Client: What is the target, and where does the binder sit?

Consultant: It is a bacterial HNH endonuclease, possibly just one domain. The binder, a nanobody, covers a site made of loops and neighbouring helices. All structures and effects on binding described here come from computer prediction, not measurement.

Client: These are the starting sequences, each numbered sequentially, without antibody numbering.

Target: MAMARHKSRRDFLTGEDFLKAEREKARKLRQTKWWRRKCASGICYYCGRKFKPSELTMDHLIPLAQGGKSVRENLVPACKECNNKKKYLMPWEWDEYLARLKGGTNES

Nanobody: QVQLQESGGGLVQPGGSLRLSCAASGDISSLLGMGWYRQSPGKQRELVATIFSSGGANHVYSVKGRFTISRENAKNAWYLQMNSLKPEDTGVYYCHAIHRSGRNSWGQGTQVTVSS

Predicted complex (target, then binder):
């Protein structure tokens, strides 16, 4: 019985639920001074437009679903519009959207 | 404008090893992270491992302890060392990169077949 339970993915998923752990890390990072300072300029990472700091969302450059971690190098402030477009556009539409922004708002 | 090229795939027996290589060319300074995905017959493409430009690595549970992602900055390359291979690891392995802009780059894929 113990050997069958060791073969069960329940034990691994319970102790190693990547998505749950990374979401909790993100939640804690949102409460830090580091994140507040990162949002302080109000600048969306993707479009470069200015918003109130409270209007910026925490976006994972490499999404959690793709194995992205909740670490500072993977976390950027994004406005609701860009966050939604990244989630819902087809990959080529997203890349086209970003290209249009680069042509109009210089990302560097 | 990053081009990715995989190599190192092939046929191997269960328990064997393979090392996949991905060479990047073009505007590589824009890359935030790199990784490997795979697609098994009849399944969707799935993540295998990622490595950030800062050196942090992540592996999915099913390959942890058997596969290791690494990078060689001097050659603009990253690797997937695959040990203790199982038939379920059979599939096309794709090199992947994500730009700091949020854009994606993919290689064309290299076949890995684990069969006796």
């Amino acid at each position: 019985m113990a050997m069958a339970r060791h073969k069960s993915r329940r034990d691994f998923l319970t102790g190693e639920d990547f998505l749950k752990a990374e979401r909790e890390k993100a939640r804690k990072l949102r409460q830090t001074k580091w994140w507040r300072r990162k949002c302080a300029s109000g600048i969306c990472y993707y479009c470069g437009r200015k918003f109130k700091p409270s209007e910026l969302t925490m976006d994972h450059l490499i999404p959690l679903a793709q194995g992205g971690k909740s670490v500072r190098e993977n976390l950027v402030p994004a406005c609701k519009e860009c966050n939604n477009k990244k989630k819902y556009l087809m990959p080529w539409e997203w890349d086209e959207y970003l290209a249009r922004l680069k042509g109009g708002t210089n990302e560097s | 404008q990053v081009q990715l090229q995989e190599s190192g795939g092939g046929l191997v027996q269960p328990g064997g090893s393979l090392r996949l290589s991905c060479a990047a060319s073009g505007d590589i300074s824009s890359l935030l992270g790199m990784g490997w995905y795979r697609q098994s017959p009849g399944k969707q493409r799935e993540l295998v491992a990622t490595i950030f430009s800062s050196g942090g690595a992540n592996h999915v549970y099913s390959v942890k302890g058997r596969f290791t992602i690494s990078r060689e900055n001097a050659k603009n390359a990253w690797y997937l060392q695959m040990n203790s291979l199982k038939p379920e690891d059979t599939g096309v392995y794709y090199c992947h990169a994500i730009h700091r802009s949020g854009r994606n780059s993919w290689g064309q894929g290299t076949q890995v077949t684990v069969s006796s």

What happens with aspartate in place of the nanobody's Ser54 and histidine in place of Arg103?

Consultant: This mutant is predicted to boost binding greatly. In CDR2, serine only grazes the target's Glu73, whereas aspartate forms a salt bridge with the positively charged target Lys69. In CDR3, histidine keeps arginine's packing on target Leu98 but leaves Asp95. The binder's Leu32 also reaches target Asn74, and its Asn104 hydrogen-bonds to the target backbone at Pro91. The charge pairing plausibly helps, though neither mutation is tested alone. Both carry forward into the running best.

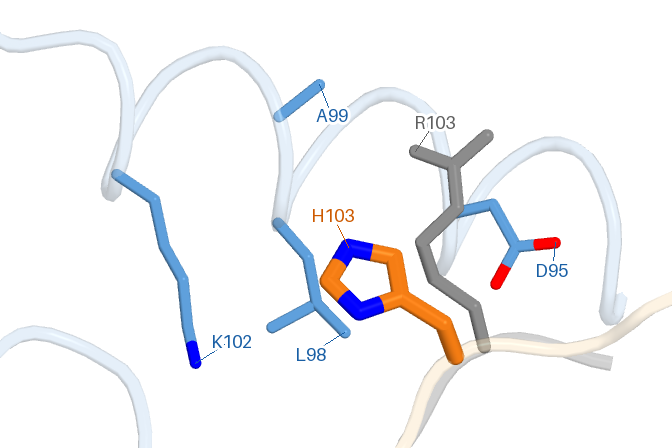
Histidine in place of Arg103 near target Asp95, Leu98 and Lys102, with the old side chain gray, the new one orange and target residues blue. Throughout, dashed lines are the polar contacts of just the one model drawn; the text follows the consensus of the predictions, so the two can differ.

Client: What about phenylalanine in place of Asn58, in CDR2?

Consultant: It comes out ahead in the prediction and joins the running best. Asparagine hydrogen-bonds to target Thr14 and rests on Gly67. The ring gives up that bond but lies against both Gln66 and Gly67, suggesting that a broad, flat surface suits this target loop better.

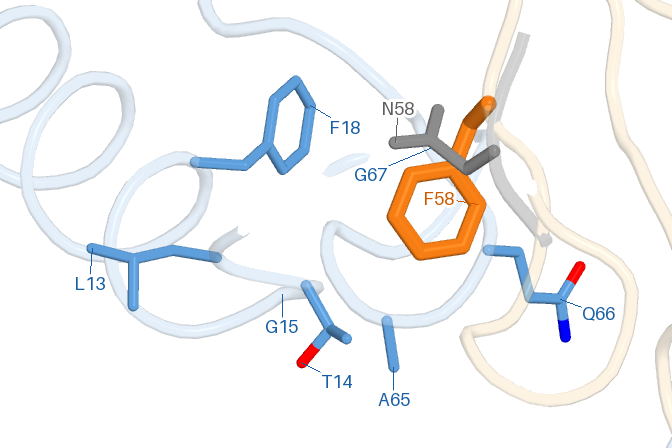
Phenylalanine in place of Asn58, with target Thr14, Gln66 and Gly67.

Client: In CDR3, what about valine in place of Ser101, lysine in place of His103 and histidine in place of Asn104?

Consultant: That mutant falls far behind in the prediction. Valine, like serine, only brushes the target, and lysine loosens the packing on target Leu98. Asn104 hydrogen-bonds to target Asp95 and the Pro91 backbone, while histidine merely leans on Pro91. Losing that small amide's bonds is a likely cost, though the mutations cannot be separated.

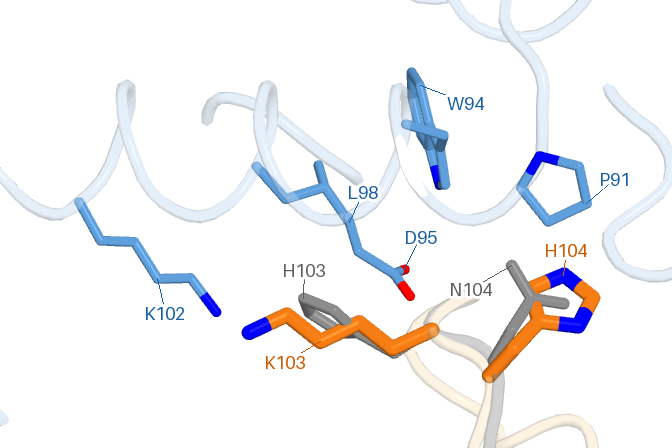
Histidine in place of Asn104 and lysine in place of His103, near target Pro91, Asp95 and Leu98.

Client: And glutamine in place of Gly33, with phenylalanine in place of Ser101?

Consultant: The pair is predicted to diminish binding sharply, and no reliable pose emerges. In the running best, Gly33 of CDR1 just brushes target Ile62, and Ser101 lies near target Tyr45 and Leu61. Either larger side chain might crowd the interface.

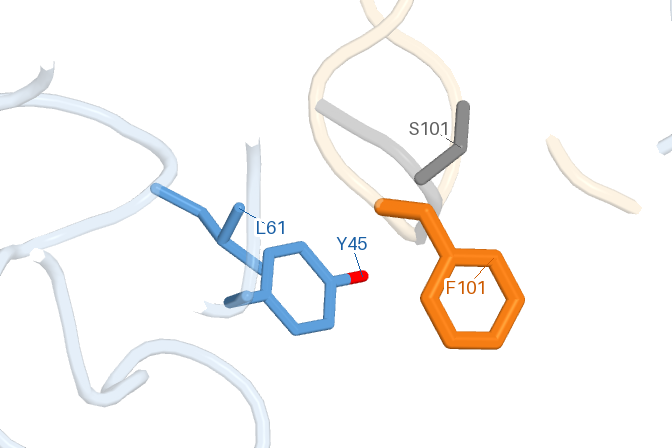
Phenylalanine in place of Ser101, with target Tyr45 and Leu61.

Client: How does leucine in place of His99 fare?

Consultant: Predicted binding is essentially unchanged. Neither side chain at this CDR3 position makes lasting contact with the target, and the running best keeps histidine.

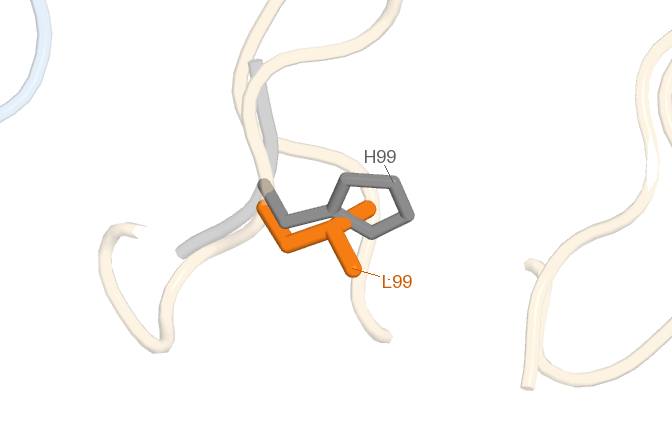
Leucine in place of His99, with no target residue close enough to draw.

Client: What about asparagine in place of Leu32, lysine in place of Gly102 and arginine in place of His103?

Consultant: The prediction puts this mutant far behind, without a trustworthy pose. Leu32 in CDR1 normally nestles against target Leu61, Ile62, Glu73 and Asn74, and polar asparagine probably suits the greasy part of that patch poorly. Gly102 in CDR3 makes a backbone hydrogen bond to target Trp94, which a long side chain could disturb. Arg103 restores the starting residue beside target Leu98.

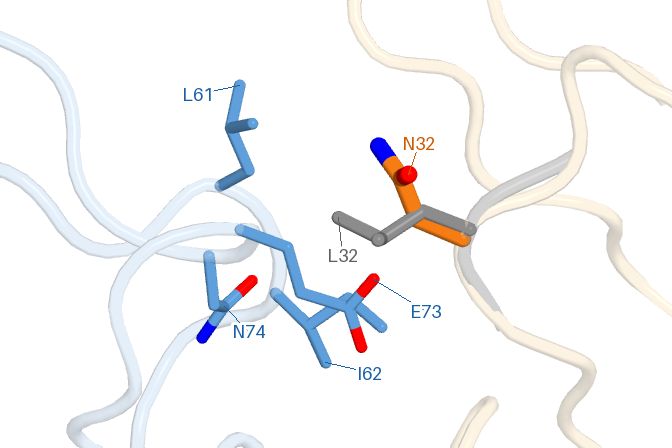
Asparagine in place of Leu32, laid onto the earlier design's pose, with target Leu61, Ile62, Glu73 and Asn74.

Client: And alanine in place of Gly33, by itself?

Consultant: It is predicted to diminish binding. The added methyl packs on target Ile62, but the binder's Leu32 and Arg100 lose their packing and salt bridge, respectively, with target Glu73. Even a small side chain here seems to unsettle nearby contacts.

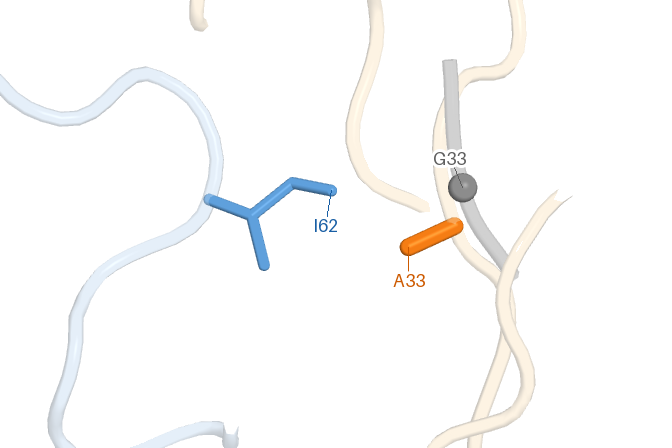
Alanine in place of Gly33, beside target Ile62.

Client: What follows from serine in place of Leu32 and isoleucine in place of Gly102?

Consultant: Predicted binding is greatly diminished, and the placement becomes uncertain. Serine offers little to cover target Leu61 and Ile62, while branched isoleucine may obstruct the backbone's approach to target Trp94. Either could be responsible.

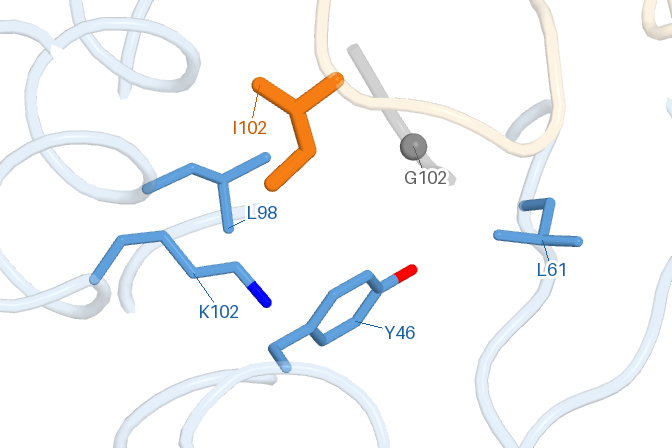
Isoleucine in place of Gly102, laid onto the earlier design's pose, near target Tyr46, Leu61 and Leu98.

Client: How about alanine in place of Gly33, glycine in place of Ser53 and lysine in place of Asn104?

Consultant: This one comes out far behind in the prediction, with no dependable pose. Alanine is already unfavorable alone. Glycine removes the CDR2 hydroxyl that can bond to target Glu73, and lysine is unlikely to reproduce asparagine's compact bonding with target Pro91 and Asp95.

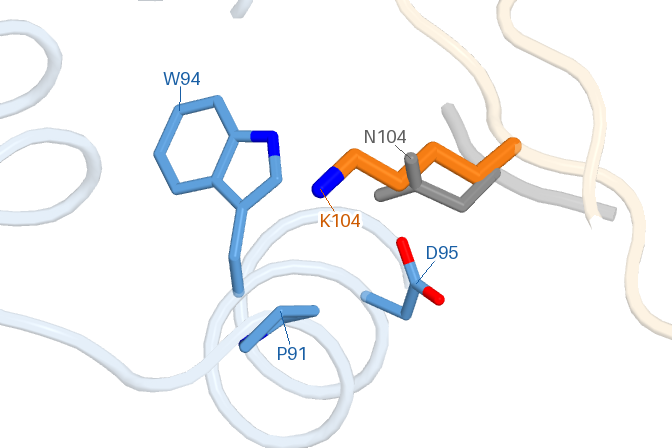
Lysine in place of Asn104, with target Pro91, Trp94 and Asp95.

Client: What about isoleucine in place of Leu31, valine in place of Ile98 and leucine in place of His99?

Consultant: Together they are predicted to boost binding, and all three enter the running best. Valine in CDR3 packs on target Ile62 just as isoleucine does. Position 31 in CDR1 and position 99 make no stable target contact before or after. The contacts do not explain the gain.

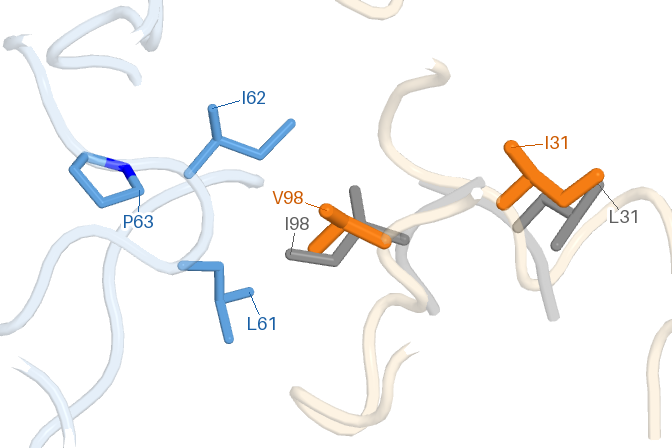
Valine in place of Ile98 and isoleucine in place of Leu31, with target Leu61, Ile62 and Pro63.

Client: And asparagine in place of Phe52, with leucine in place of both Phe58 and Val98?

Consultant: The mutant comes out behind in the prediction. Phe52 in CDR2 spreads over target Ile62, Gly68, Lys69, Val71 and Asn74, whereas asparagine only skims Ile62 and Gly67. Binder Leu58 trades target Gly67 for Leu13 and Thr14, and binder Leu98 still meets target Ile62. The binder's Leu32 and Ser53 also let go of target Glu73. Losing the broad ring at 52 is a plausible cause.

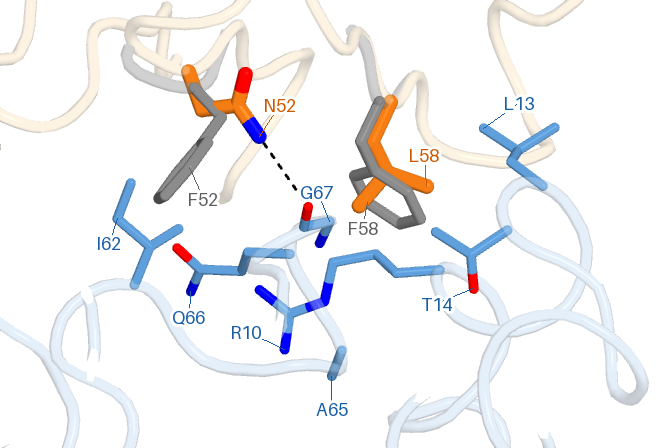
Asparagine in place of Phe52 and leucine in place of Phe58, near target Leu13, Thr14, Ile62 and Gln66.

Client: What about methionine in place of Gly33, tryptophan in place of Phe52 and glutamine in place of Arg100?

Consultant: They are predicted to diminish binding substantially. Methionine presses on target Ile62, and tryptophan covers the same residues as phenylalanine. In CDR3, neutral glutamine keeps the backbone bond to target Tyr45 but forfeits the salt bridge to Glu73. The binder's Ser53 loses Glu73 too, and framework Trp106 leaves target Trp92. Added bulk and lost charge may both contribute.

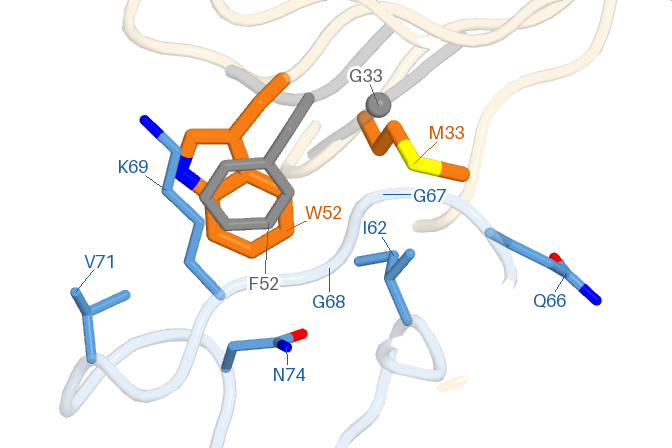
Tryptophan in place of Phe52 and methionine in place of Gly33, with target Ile62, Lys69, Val71 and Asn74.

Client: How do isoleucine in place of Gly33 and asparagine in place of Asp54 fare?

Consultant: They land far behind in the prediction, and the binder shifts. Ile33 now lies on target Leu61 and Ile62, while the binder's Leu32 loses both, as though displaced. Uncharged Asn54 hydrogen-bonds to target Glu73 instead of pairing with Lys69. New framework contacts with target Gln66 and Gly67 evidently do not compensate.

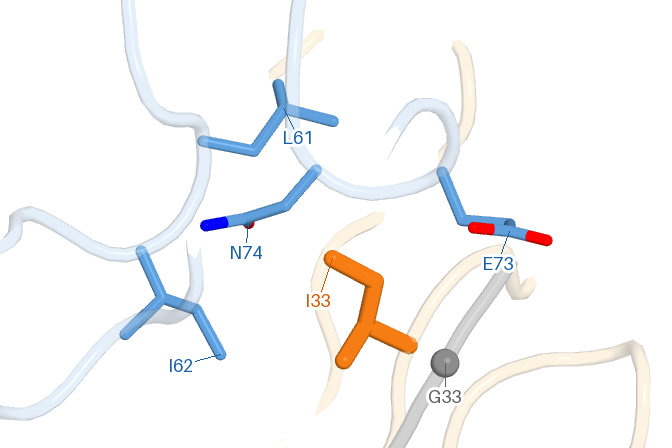
Isoleucine in place of Gly33, with the old binder laid onto the new pose, near target Leu61, Ile62, Glu73 and Asn74.

Client: And valine in place of Leu32, with tyrosine in place of Thr50?

Consultant: This pair is predicted to diminish binding markedly. Shorter valine retains only target Ile62 from leucine's patch. In CDR2, tyrosine also packs on Ile62 but sacrifices threonine's hydrogen bond to the target backbone at Gln66. The salt bridge from binder Arg100 to target Glu73 disappears as well. Staying hydrophobic at 32 may not suffice without leucine's reach.

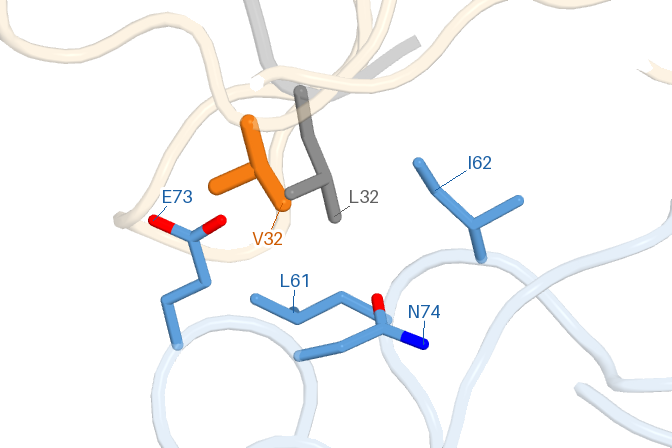
Valine in place of Leu32, with target Leu61, Ile62, Glu73 and Asn74.

Client: What about lysine in place of Phe52, tyrosine in place of Phe58 and threonine in place of Val98?

Consultant: The prediction leaves this mutant far behind. Lysine bonds to the target backbone at Gly67, but abandons most of the ring's packing and brings positive charge against target Lys69. Tyrosine and threonine preserve their predecessors' contacts, so suspicion falls on position 52, without proof.

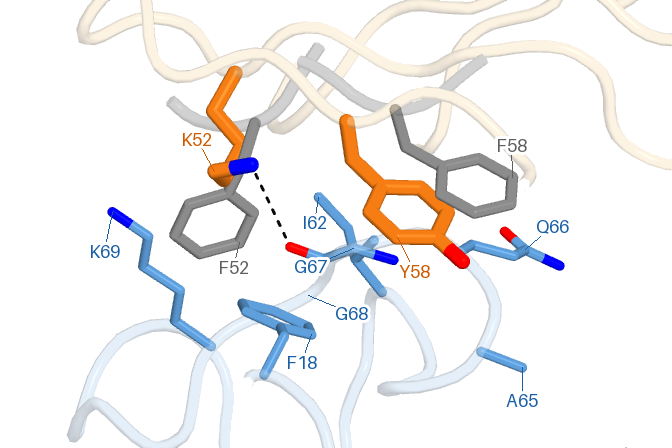
Lysine in place of Phe52 and tyrosine in place of Phe58, near target Ile62, Gln66, Gly67 and Lys69.

Client: And serine in place of Asp54, leucine in place of Phe58 and histidine in place of Leu99?

Consultant: Binding is predicted to be greatly diminished. Serine loses the salt bridge to target Lys69, leucine exchanges target Gln66 for Phe18, and position 99 still has no steady partner. The binder's Ser53 also loses its bond to target Glu73. This fits a role for both the acid and the ring, without isolating either.

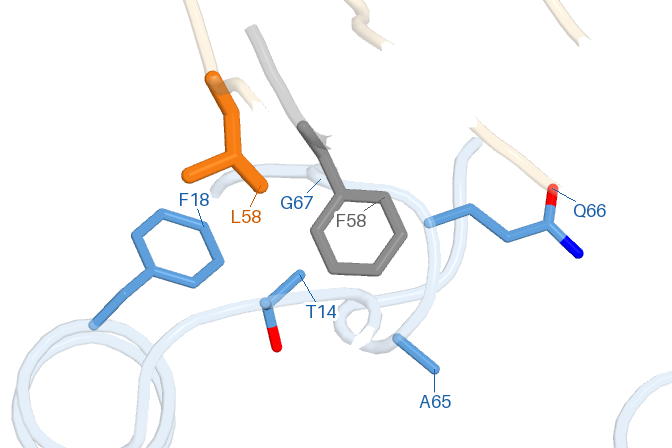
Leucine in place of Phe58, with target Phe18, Gln66 and Gly67.

Client: Which design is best overall?

Consultant: The one carrying Ile31, Asp54, Phe58, Val98, Leu99 and His103. It comes out far ahead of the start in the prediction, with a confidently modelled interface.

Its sequence is: QVQLQESGGGLVQPGGSLRLSCAASGDISSILGMGWYRQSPGKQRELVATIFSDGGAFHVYSVKGRFTISRENAKNAWYLQMNSLKPEDTGVYYCHAVLRSGHNSWGQGTQVTVSS

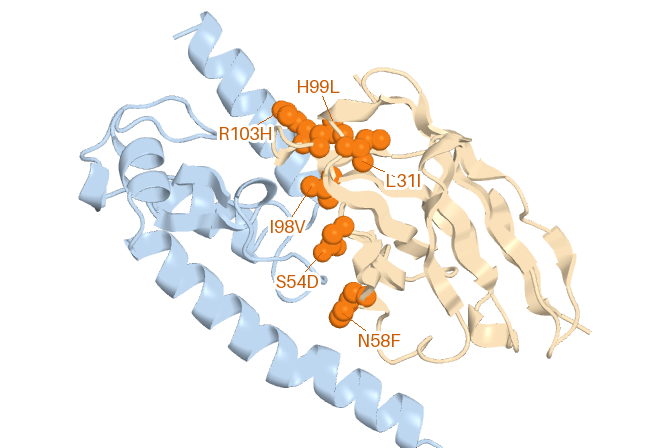
The whole final complex, with the target pale blue, the binder pale orange and side chains that differ from the start as orange spheres.

Client: So what does this target want from a binder?

Consultant: The predictions favor hydrophobic cover around target Ile62, supplied by the binder's Leu32, Phe52 and Val98, plus a flat ring at 58 against target Gln66 and Gly67. They favor matched charges, with binder Asp54 facing target Lys69 and Arg100 facing Glu73. Small polar side chains supply hydrogen bonds: binder Thr50 to the target's Gln66 backbone, Ser53 to Glu73, and Asn104 to Pro91 and Asp95. Binder His103 rests on target Leu98, while framework Tyr37 and Trp106 cover target Pro91 and Trp92.

They disfavor adding a side chain at binder Gly33. On less direct evidence from combined mutations, they also argue against enlarging Gly102, shortening Leu32 or making it polar, replacing Phe52 or Asn104, and neutralizing Asp54 or Arg100.